User: Which surface of the target does the binder cover?

Expert: It covers several strands and neighbouring loops on the autoproteolytic subunit of bacterial translesion DNA polymerase V, a patch mixing hydrophobic and charged side chains. All structures and binding effects here are model predictions, and experiments could show otherwise.

User: The target sequence is MSKKLTVTHIVSYDEGTEQKFPMYGNKLSAGFPSPADDFLDKKIDLNEHLIKHPAATFFIRVEGDSMIHAGIFSGDTLIVDRSLQAANGKVVVAVLNGEFLVKRLKKIRNKIFLEAENPKYDPIEITESTPFEIWGVVTTVIHPL

The starting design, a minibinder, is MEVKLLEKEDDYIIVEYDGKIYKQLKNIGSKDTYTPPVIDKNGKLLKVIRFKVENGKVIELPN

In silico complex, binder last:
């Protein structure tokens, strides 16, 4: 078996600390801003930008090469939202054979497949007898350079 | 090591495992199925436990 993309570390999102960066400060303004002020003092809060359901959000570290054509590489961190229903075509964290795997979910007619984004790996068909769970939906890849 | 059910709600449960208490979210779309990761103090994934809750009881499921 080639080295499929698996989860090595999991951390839940901690809402205890708000973090703001200078480019995204206008959402905290209490004054009466002009349109020009909105363009000049924009700050981004990465938590607010990337995390839609904090109580169901987890960060995972992954290793392997089965998702490289989706832009997910070994050592990346993924943001996973466990409150989302997994629709066809979503990248998911699935539990199969006691492991957390990252795959693309494909629903074709009455069949379910877990597909790699790497042609070296064959799709995995999920049948009624397959012990299979979707743990969460991957929404973001954080790739360090 | 065994999972002990302490509380059950619609979307989550409270369990005791290895002397500690955890909140575990139900897998969306499942019939009360849970797959909690077991992690060490640094967040390293050690294993995954799979079980369901039926009639107030924890039932281990095969991985």
């Amino acid at each position: 078996m080639s080295k499929k993309l698996t989860v090595t570390h999991i951390v839940s999102y901690d809402e205890g600390t708000e973090q703001k960066f200078p480019m995204y400060g206008n959402k905290l303004s209490a004054g009466f801003p002009s349109p020009a002020d909105d363009f000049l003092d924009k700050k981004i809060d990465l938590n607010e930008h990337l995390i839609k359901h904090p109580a169901a959000t987890f960060f995972i570290r992954v290793e392997g090469d089965s998702m490289i054509h989706a832009g997910i590489f070994s050592g990346d961190t993924l943001i996973v939202d466990r409150s989302l229903q997994a629709a066809n075509g979503k990248v998911v964290v699935a539990v199969l054979n006691g492991e957390f795997l990252v795959k693309r979910l494909k629903k074709i007619r009455n069949k379910i497949f877990l597909e790699a984004e790497n042609p070296k790996y064959d799709p995995i068909e999920i049948t009624e007898s397959t012990p299979f769970e979707i743990w969460g939906v991957v929404t973001t890849v954080i790739h360090p350079l | 090591m065994e999972v002990k059910l302490l509380e059950k709600e619609d979307d989550y449960i409270i369990v005791e495992y290895d002397g500690k208490i955890y909140k575990q979210l139900k897998n969306i779309g499942s019939k009360d199925t849970y797959t909690p990761p077991v992690i060490d103090k640094n967040g390293k994934l050690l294993k995954v436990i799979r079980f369901k809750v039926e009639n107030g009881k924890v039932i281990e499921l095969p991985n």

Call the running best the template. Is predicted binding up, down or flat after the binder mutations p.Leu25Phe, p.Thr33Arg and p.Val48Ala?

Expert: Up, in the prediction. In a binder loop, Phe25 keeps leucine's contacts with target Ala56 and Arg82 and extends to Ala55 and Phe58. On strand 4, Arg33 adds a salt bridge to target Glu133, which threonine only rested against. On strand 5, Ala48 gives up target Val95 but keeps Phe100. Binder Ile28 also gains a backbone hydrogen bond with target Ile134. Wider hydrophobic coverage and charge pairing plausibly help, though no mutation is isolated. All three enter the template.

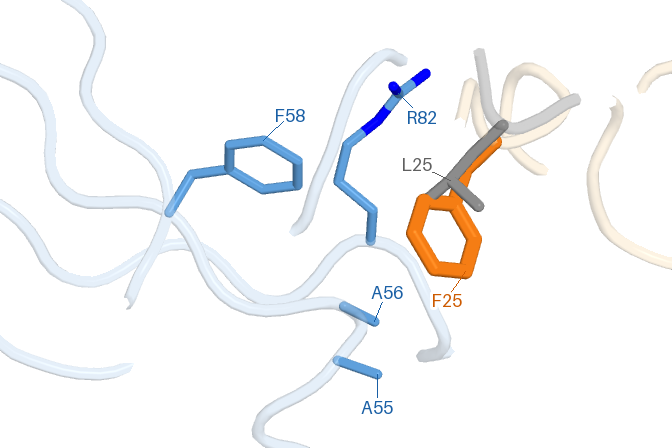
Close-up of p.Leu25Phe, with the old side chain gray, the new one orange, and target Ala55, Ala56, Phe58 and Arg82 blue. In every panel, a dashed line is a polar contact in that particular model; only those that persist from model to model count as bonds in the text.

User: Suppose the next step swaps in p.Ile28Val and p.Arg50Glu. Would that be an upgrade?

Expert: No, a predicted downgrade, so the template stays. The shorter Val28 keeps its loop's backbone bond to target Ile134 but loses Ala86, Trp135 and Gly136. On strand 5, Arg50 lies against target Pro131 and forms a salt bridge with Glu133, whereas Glu50 makes no lasting contact. Reduced packing and like charges could both contribute.

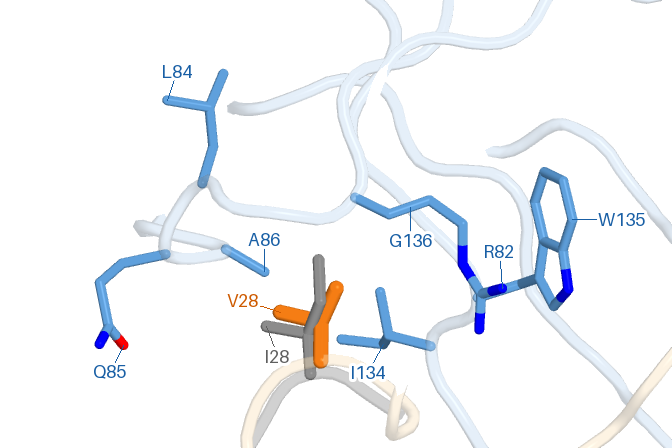
Close-up of p.Ile28Val with target Arg82, Leu84, Gln85, Ala86, Ile134, Trp135 and Gly136.

User: Is the variant with p.Gln24Glu and p.Lys52Glu a weaker or stronger partner?

Expert: Stronger, the prediction suggests. On binder strand 3, Gln24 only grazes target Arg82, while the negatively charged Glu24 forms a salt bridge with it. Position 52, on strand 5, has no stable contact either way. The bridge is the likelier explanation, but the mutations arrive together and both are carried forward.

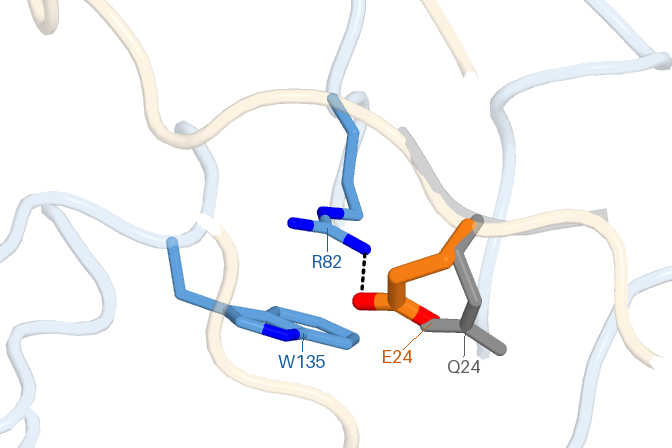
Close-up of p.Gln24Glu with target Arg82 and Trp135.

User: Characterise the effect of p.Ile28Thr, p.Ile39Thr and p.Arg50Asn.

Expert: Very unfavourable: predicted binding suffers greatly, and the template stands. The small, polar Thr28 loses isoleucine's packing and its backbone bond to target Ile134. Neutral Asn50 gives up the bridge to target Glu133 and just brushes Val95. Position 39, on strand 4, skims target Ile10 before and after, so the other two mutations seem more responsible.

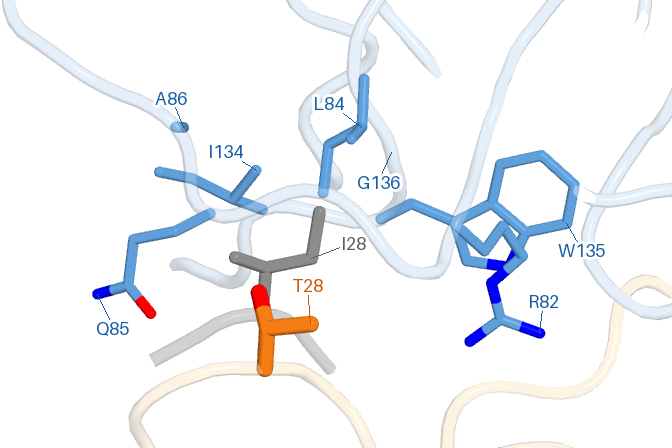
Close-up of p.Ile28Thr with target Arg82, Leu84, Gln85, Ala86, Ile134, Trp135 and Gly136.

User: By your best estimate, do p.Ile39Phe and p.Arg50Asp strengthen, weaken or preserve binding?

Expert: They weaken it sharply, by this computed estimate, and are dropped. The binder cannot be placed reliably, so there are no new contacts to read. Asp50 removes the positive partner of target Glu133 and might repel it, though the bulkier Phe39 may share the blame.

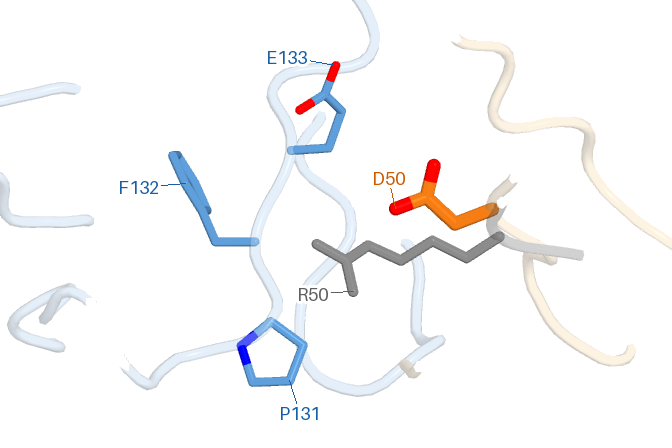
Close-up of p.Arg50Asp with target Pro131, Phe132 and Glu133.

User: Up, down or flat after p.Phe25Trp and p.Lys26Gln?

Expert: Predicted binding is down, so neither is kept. Trp25 retains phenylalanine's contacts and adds a hydrogen bond to the backbone of target Ala55. Its loop neighbour at 26 only grazes target Arg82 in either form, and binder Ser30 gains a hydrogen bond to target Glu133. These contacts do not explain the decline.

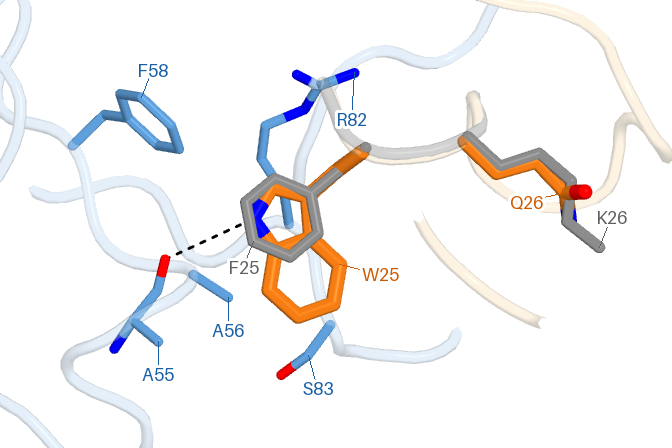
Close-up of p.Phe25Trp and p.Lys26Gln with target Ala55, Ala56, Phe58, Arg82 and Ser83.

User: Would swapping in p.Leu45Trp and p.Ala48Gln be an upgrade?

Expert: No, a large predicted downgrade, leaving the template unchanged. Leu45, in a binder loop, nestles against target Val7 and Phe100. Tryptophan keeps Phe100 and the backbone bond with target Thr8 but loses Val7. Gln48 adds a hydrogen bond to the backbone of target Gly98, yet binder Arg50 stops leaning on target Pro131 and Glu133. Two larger side chains may crowd the area around Phe100.

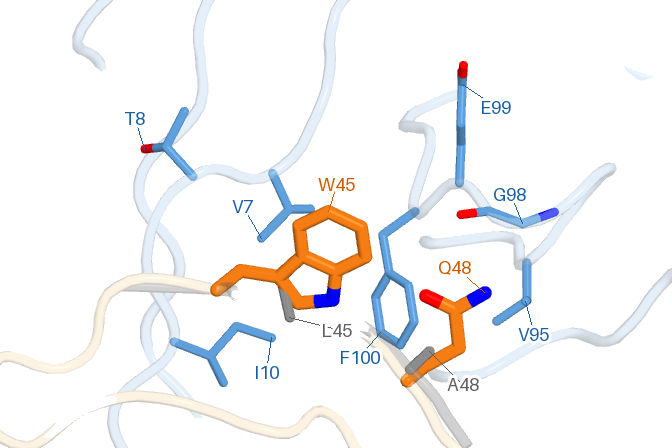
Close-up of p.Leu45Trp and p.Ala48Gln with target Val7, Thr8, Ile10, Val95, Gly98, Glu99 and Phe100.

User: Is the variant with p.Phe25Asp, p.Lys44Thr and p.Leu45Tyr a weaker or stronger partner?

Expert: Much weaker, it appears from the prediction, and it is set aside. No dependable arrangement of the complex emerges. Asp25 puts a charge where a ring covered a largely hydrophobic patch, Thr44 shortens a loop side chain that rested on target His9, and Tyr45 again replaces leucine with a bulky aromatic. Any of these could matter.

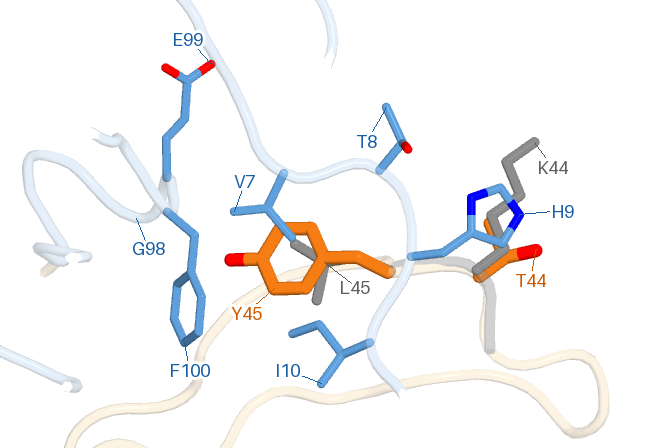
Close-up of p.Leu45Tyr and p.Lys44Thr with target Val7, Thr8, His9, Ile10, Gly98, Glu99 and Phe100.

User: How would you characterise p.Asp11Glu with p.Pro36Leu?

Expert: Favourable: predicted binding improves, and both join the template. Neither position 11, in a binder loop, nor 36, on strand 4, holds a contact with the target before or after. Binder Pro37 gains contact with target Phe100, while binder Asn27 loses a hydrogen bond to target Arg82. Removing a proline might let the strand settle better, but the contacts offer no clear explanation.

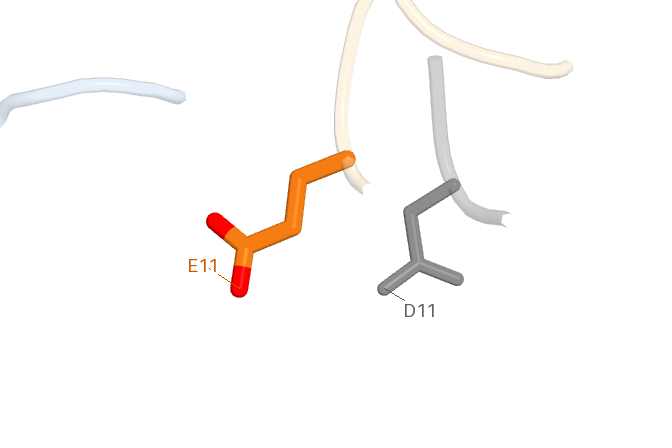
Close-up of p.Asp11Glu, with no target residue near enough to be drawn.

User: What is your estimate for p.Ile28Val, p.Thr35Ser and p.Ile39Phe: stronger, weaker or preserved?

Expert: Weaker, as computed, so the template holds. Val28 touches target Ala86 but again loses Trp135 and Gly136. On strand 4, Ser35 keeps the backbone bond to target Trp135 but, lacking threonine's methyl group, leaves Val95 and Phe100. Phe39 now lies against target His9 and Ile10, while binder Gly43 loses its backbone bond with Ile10. The new ring's contacts apparently do not offset the losses.

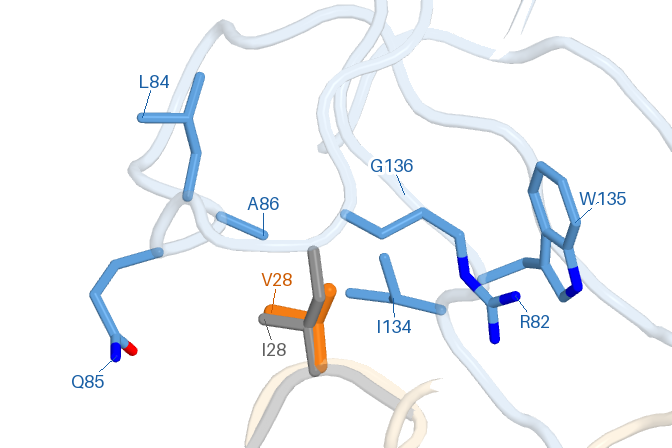
Close-up of p.Ile28Val with target Arg82, Leu84, Gln85, Ala86, Ile134, Trp135 and Gly136.

User: Up, down or flat after p.Ile28Thr and p.Asn63Ser?

Expert: Far down, in the prediction, and both are discarded. Thr28 keeps the backbone pairing with target Ile134 this time and adds a hydrogen bond to that backbone, but loses Trp135 and Gly136. At the binder's C-terminus, Ser63 only brushes target Gly98, where asparagine rested. Every smaller residue at 28 has lost Trp135 and Gly136, suggesting that isoleucine's reach matters.

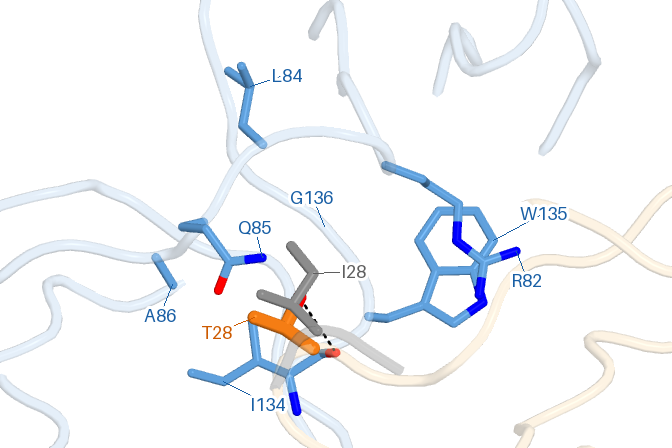
Close-up of p.Ile28Thr with target Arg82, Leu84, Gln85, Ala86, Ile134, Trp135 and Gly136.

User: Suppose p.Pro37Val and p.Asn63Leu go in. An upgrade?

Expert: No, a predicted downgrade, so the template remains. On strand 4, Val37 meets target Ile10, Phe100 and Trp135 just as proline does, and Leu63 still meets target Gly98. The losses lie elsewhere: binder Thr35 leaves target Val95, and binder Leu45 leaves target Val7. Proline's rigidity may help position them, though the mutated residues' own contacts explain little.

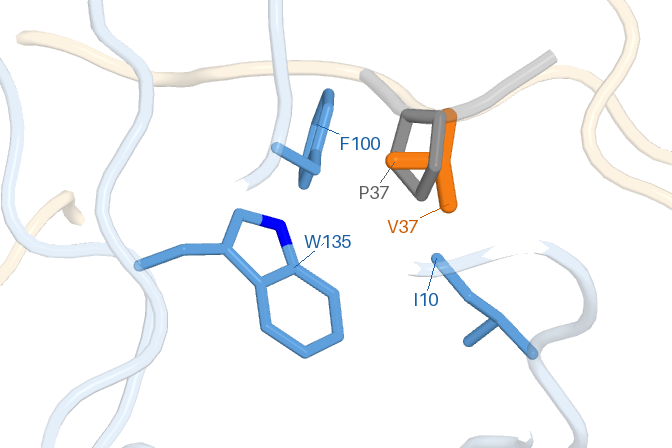
Close-up of p.Pro37Val with target Ile10, Phe100 and Trp135.

User: Do p.Arg33Lys, p.Thr35Val and p.Asn63Arg make a weaker or stronger partner?

Expert: A much weaker one, as modelled, and none is retained. Lys33 is still positive but loses the salt bridge to target Glu133, perhaps because it lacks arginine's reach and broad charged tip. Val35 keeps threonine's contacts and adds nonpolar contact with that glutamate, while binder Arg50 stops resting against it. Arg63 merely skims the target's Gly98 loop. A poorer fit around Glu133 is a plausible cause.

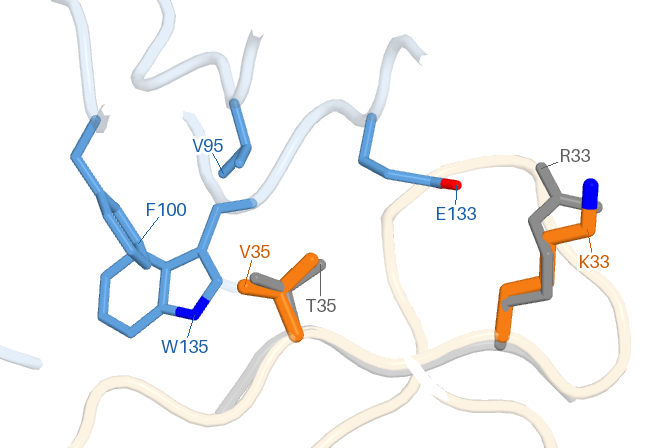
Close-up of p.Thr35Val and p.Arg33Lys with target Val95, Phe100, Glu133 and Trp135.

User: Characterise the combination p.Glu11Asp, p.Glu24Gln and p.Arg33Thr.

Expert: Unfavourable: predicted binding suffers, so the template keeps its residues. All three restore the starting side chains. Gln24 loses the salt bridge to target Arg82, Thr33 loses the one to target Glu133, and position 11 stays out of contact. This supports the value of the bridges without separating them.

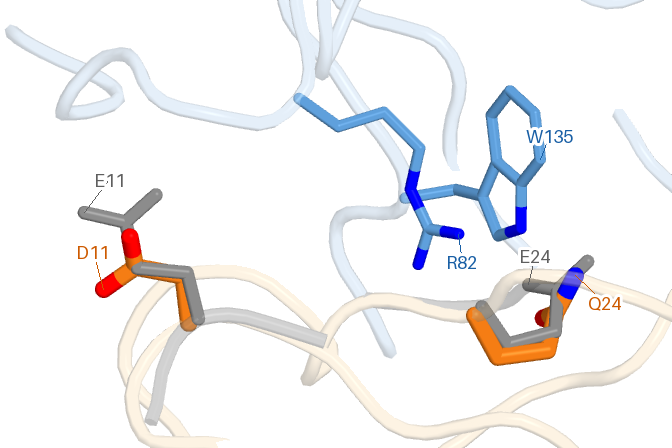
Close-up of p.Glu24Gln and p.Glu11Asp with target Arg82 and Trp135.

User: Would you estimate that p.Asn27Tyr and p.Ile39Val strengthen, weaken or preserve binding?

Expert: They weaken it greatly, by the model's estimate, and are left out. In its binder loop, Tyr27 lies against target Glu133 and Ile134 but loses asparagine's hydrogen bond to Glu133. Binder Ile28 then loses its backbone bond with target Ile134 and its packing against Ile134 and Trp135. Val39 still only grazes target Ile10, so the ring probably displaces the loop.

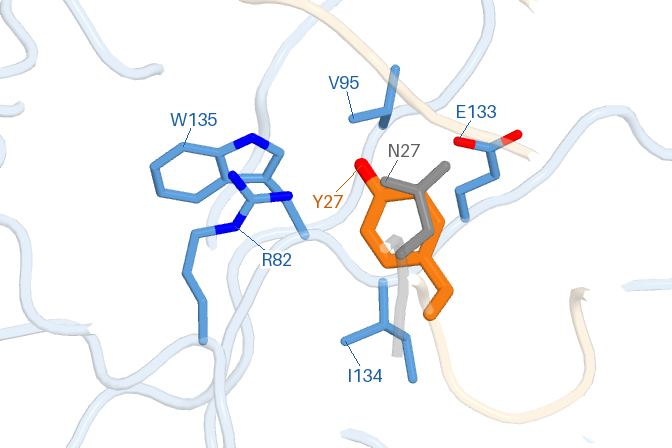
Close-up of p.Asn27Tyr with target Arg82, Val95, Glu133, Ile134 and Trp135.

User: Up, down or flat after p.Glu24Tyr and p.Phe25Val?

Expert: Predicted binding is far down, and the template is unchanged. Tyr24 rests against target Arg82 without a salt bridge. The small Val25 abandons phenylalanine's patch for target Ser83. The binder shifts position, and its Asn27 leaves target Glu133 for Leu84 and Gln85. Losing neighbouring anchors together probably lets it slide.

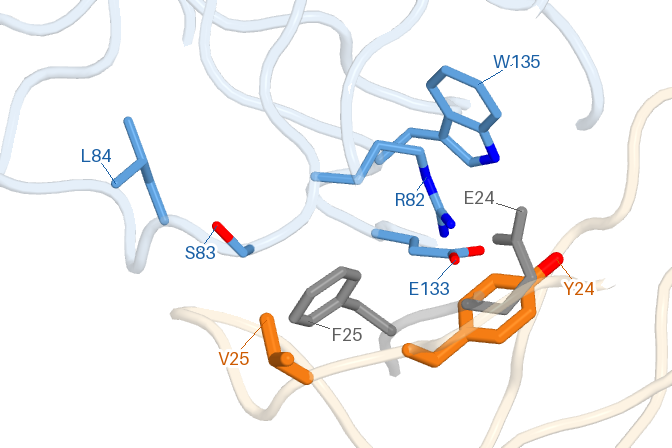
Close-up of p.Phe25Val and p.Glu24Tyr, with the old binder laid onto the new pose, and target Arg82, Ser83, Leu84, Glu133 and Trp135.

User: Which design comes out best overall?

Expert: The template carrying p.Asp11Glu, p.Gln24Glu, p.Leu25Phe, p.Thr33Arg, p.Pro36Leu, p.Val48Ala and p.Lys52Glu. It is predicted to bind far better than the start, with a confidently modelled interface.

Its sequence is MEVKLLEKEDEYIIVEYDGKIYKEFKNIGSKDRYTLPVIDKNGKLLKAIRFEVENGKVIELPN

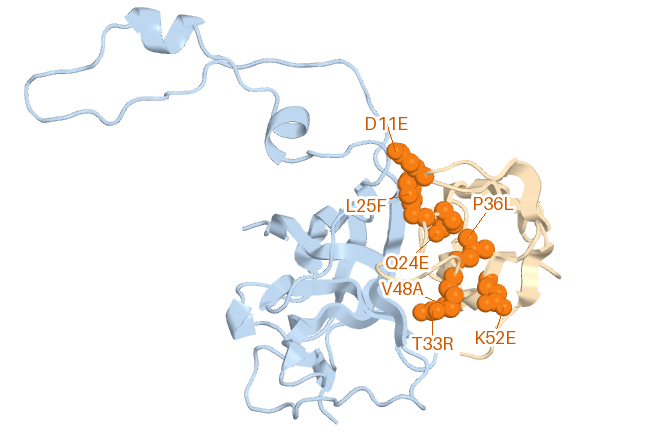
The whole final complex, with the target pale blue, the binder pale orange, and side chains that differ from the start as orange spheres.

User: What does this target want from a binder?

Expert: Every step combines mutations, so single preferences are inferences. The predictions favour complementary charges: binder Glu24 facing target Arg82, and arginines at 33 and 50 facing target Glu133, supported by a hydrogen bond from binder Asn27.

They also favour closely fitted packing. Binder Phe25 covers target Ala55, Ala56 and Phe58, and binder Ile28 reaches target Trp135 and Gly136. Binder Thr35, Pro37, Leu45 and the small Ala48 gather around target Phe100. Backbone hydrogen bonds join binder positions 28, 35, 43 and 45 to the target's strands.

They argue against acidic or neutral replacements for Arg50, lysine or threonine at 33, smaller residues at 28, and bulky aromatics at 27 or 45. At 25, tryptophan, valine and aspartate all appear in designs predicted to bind less well. An added hydrogen bond or ring contact is no assurance of better predicted binding, especially when existing anchors are disturbed.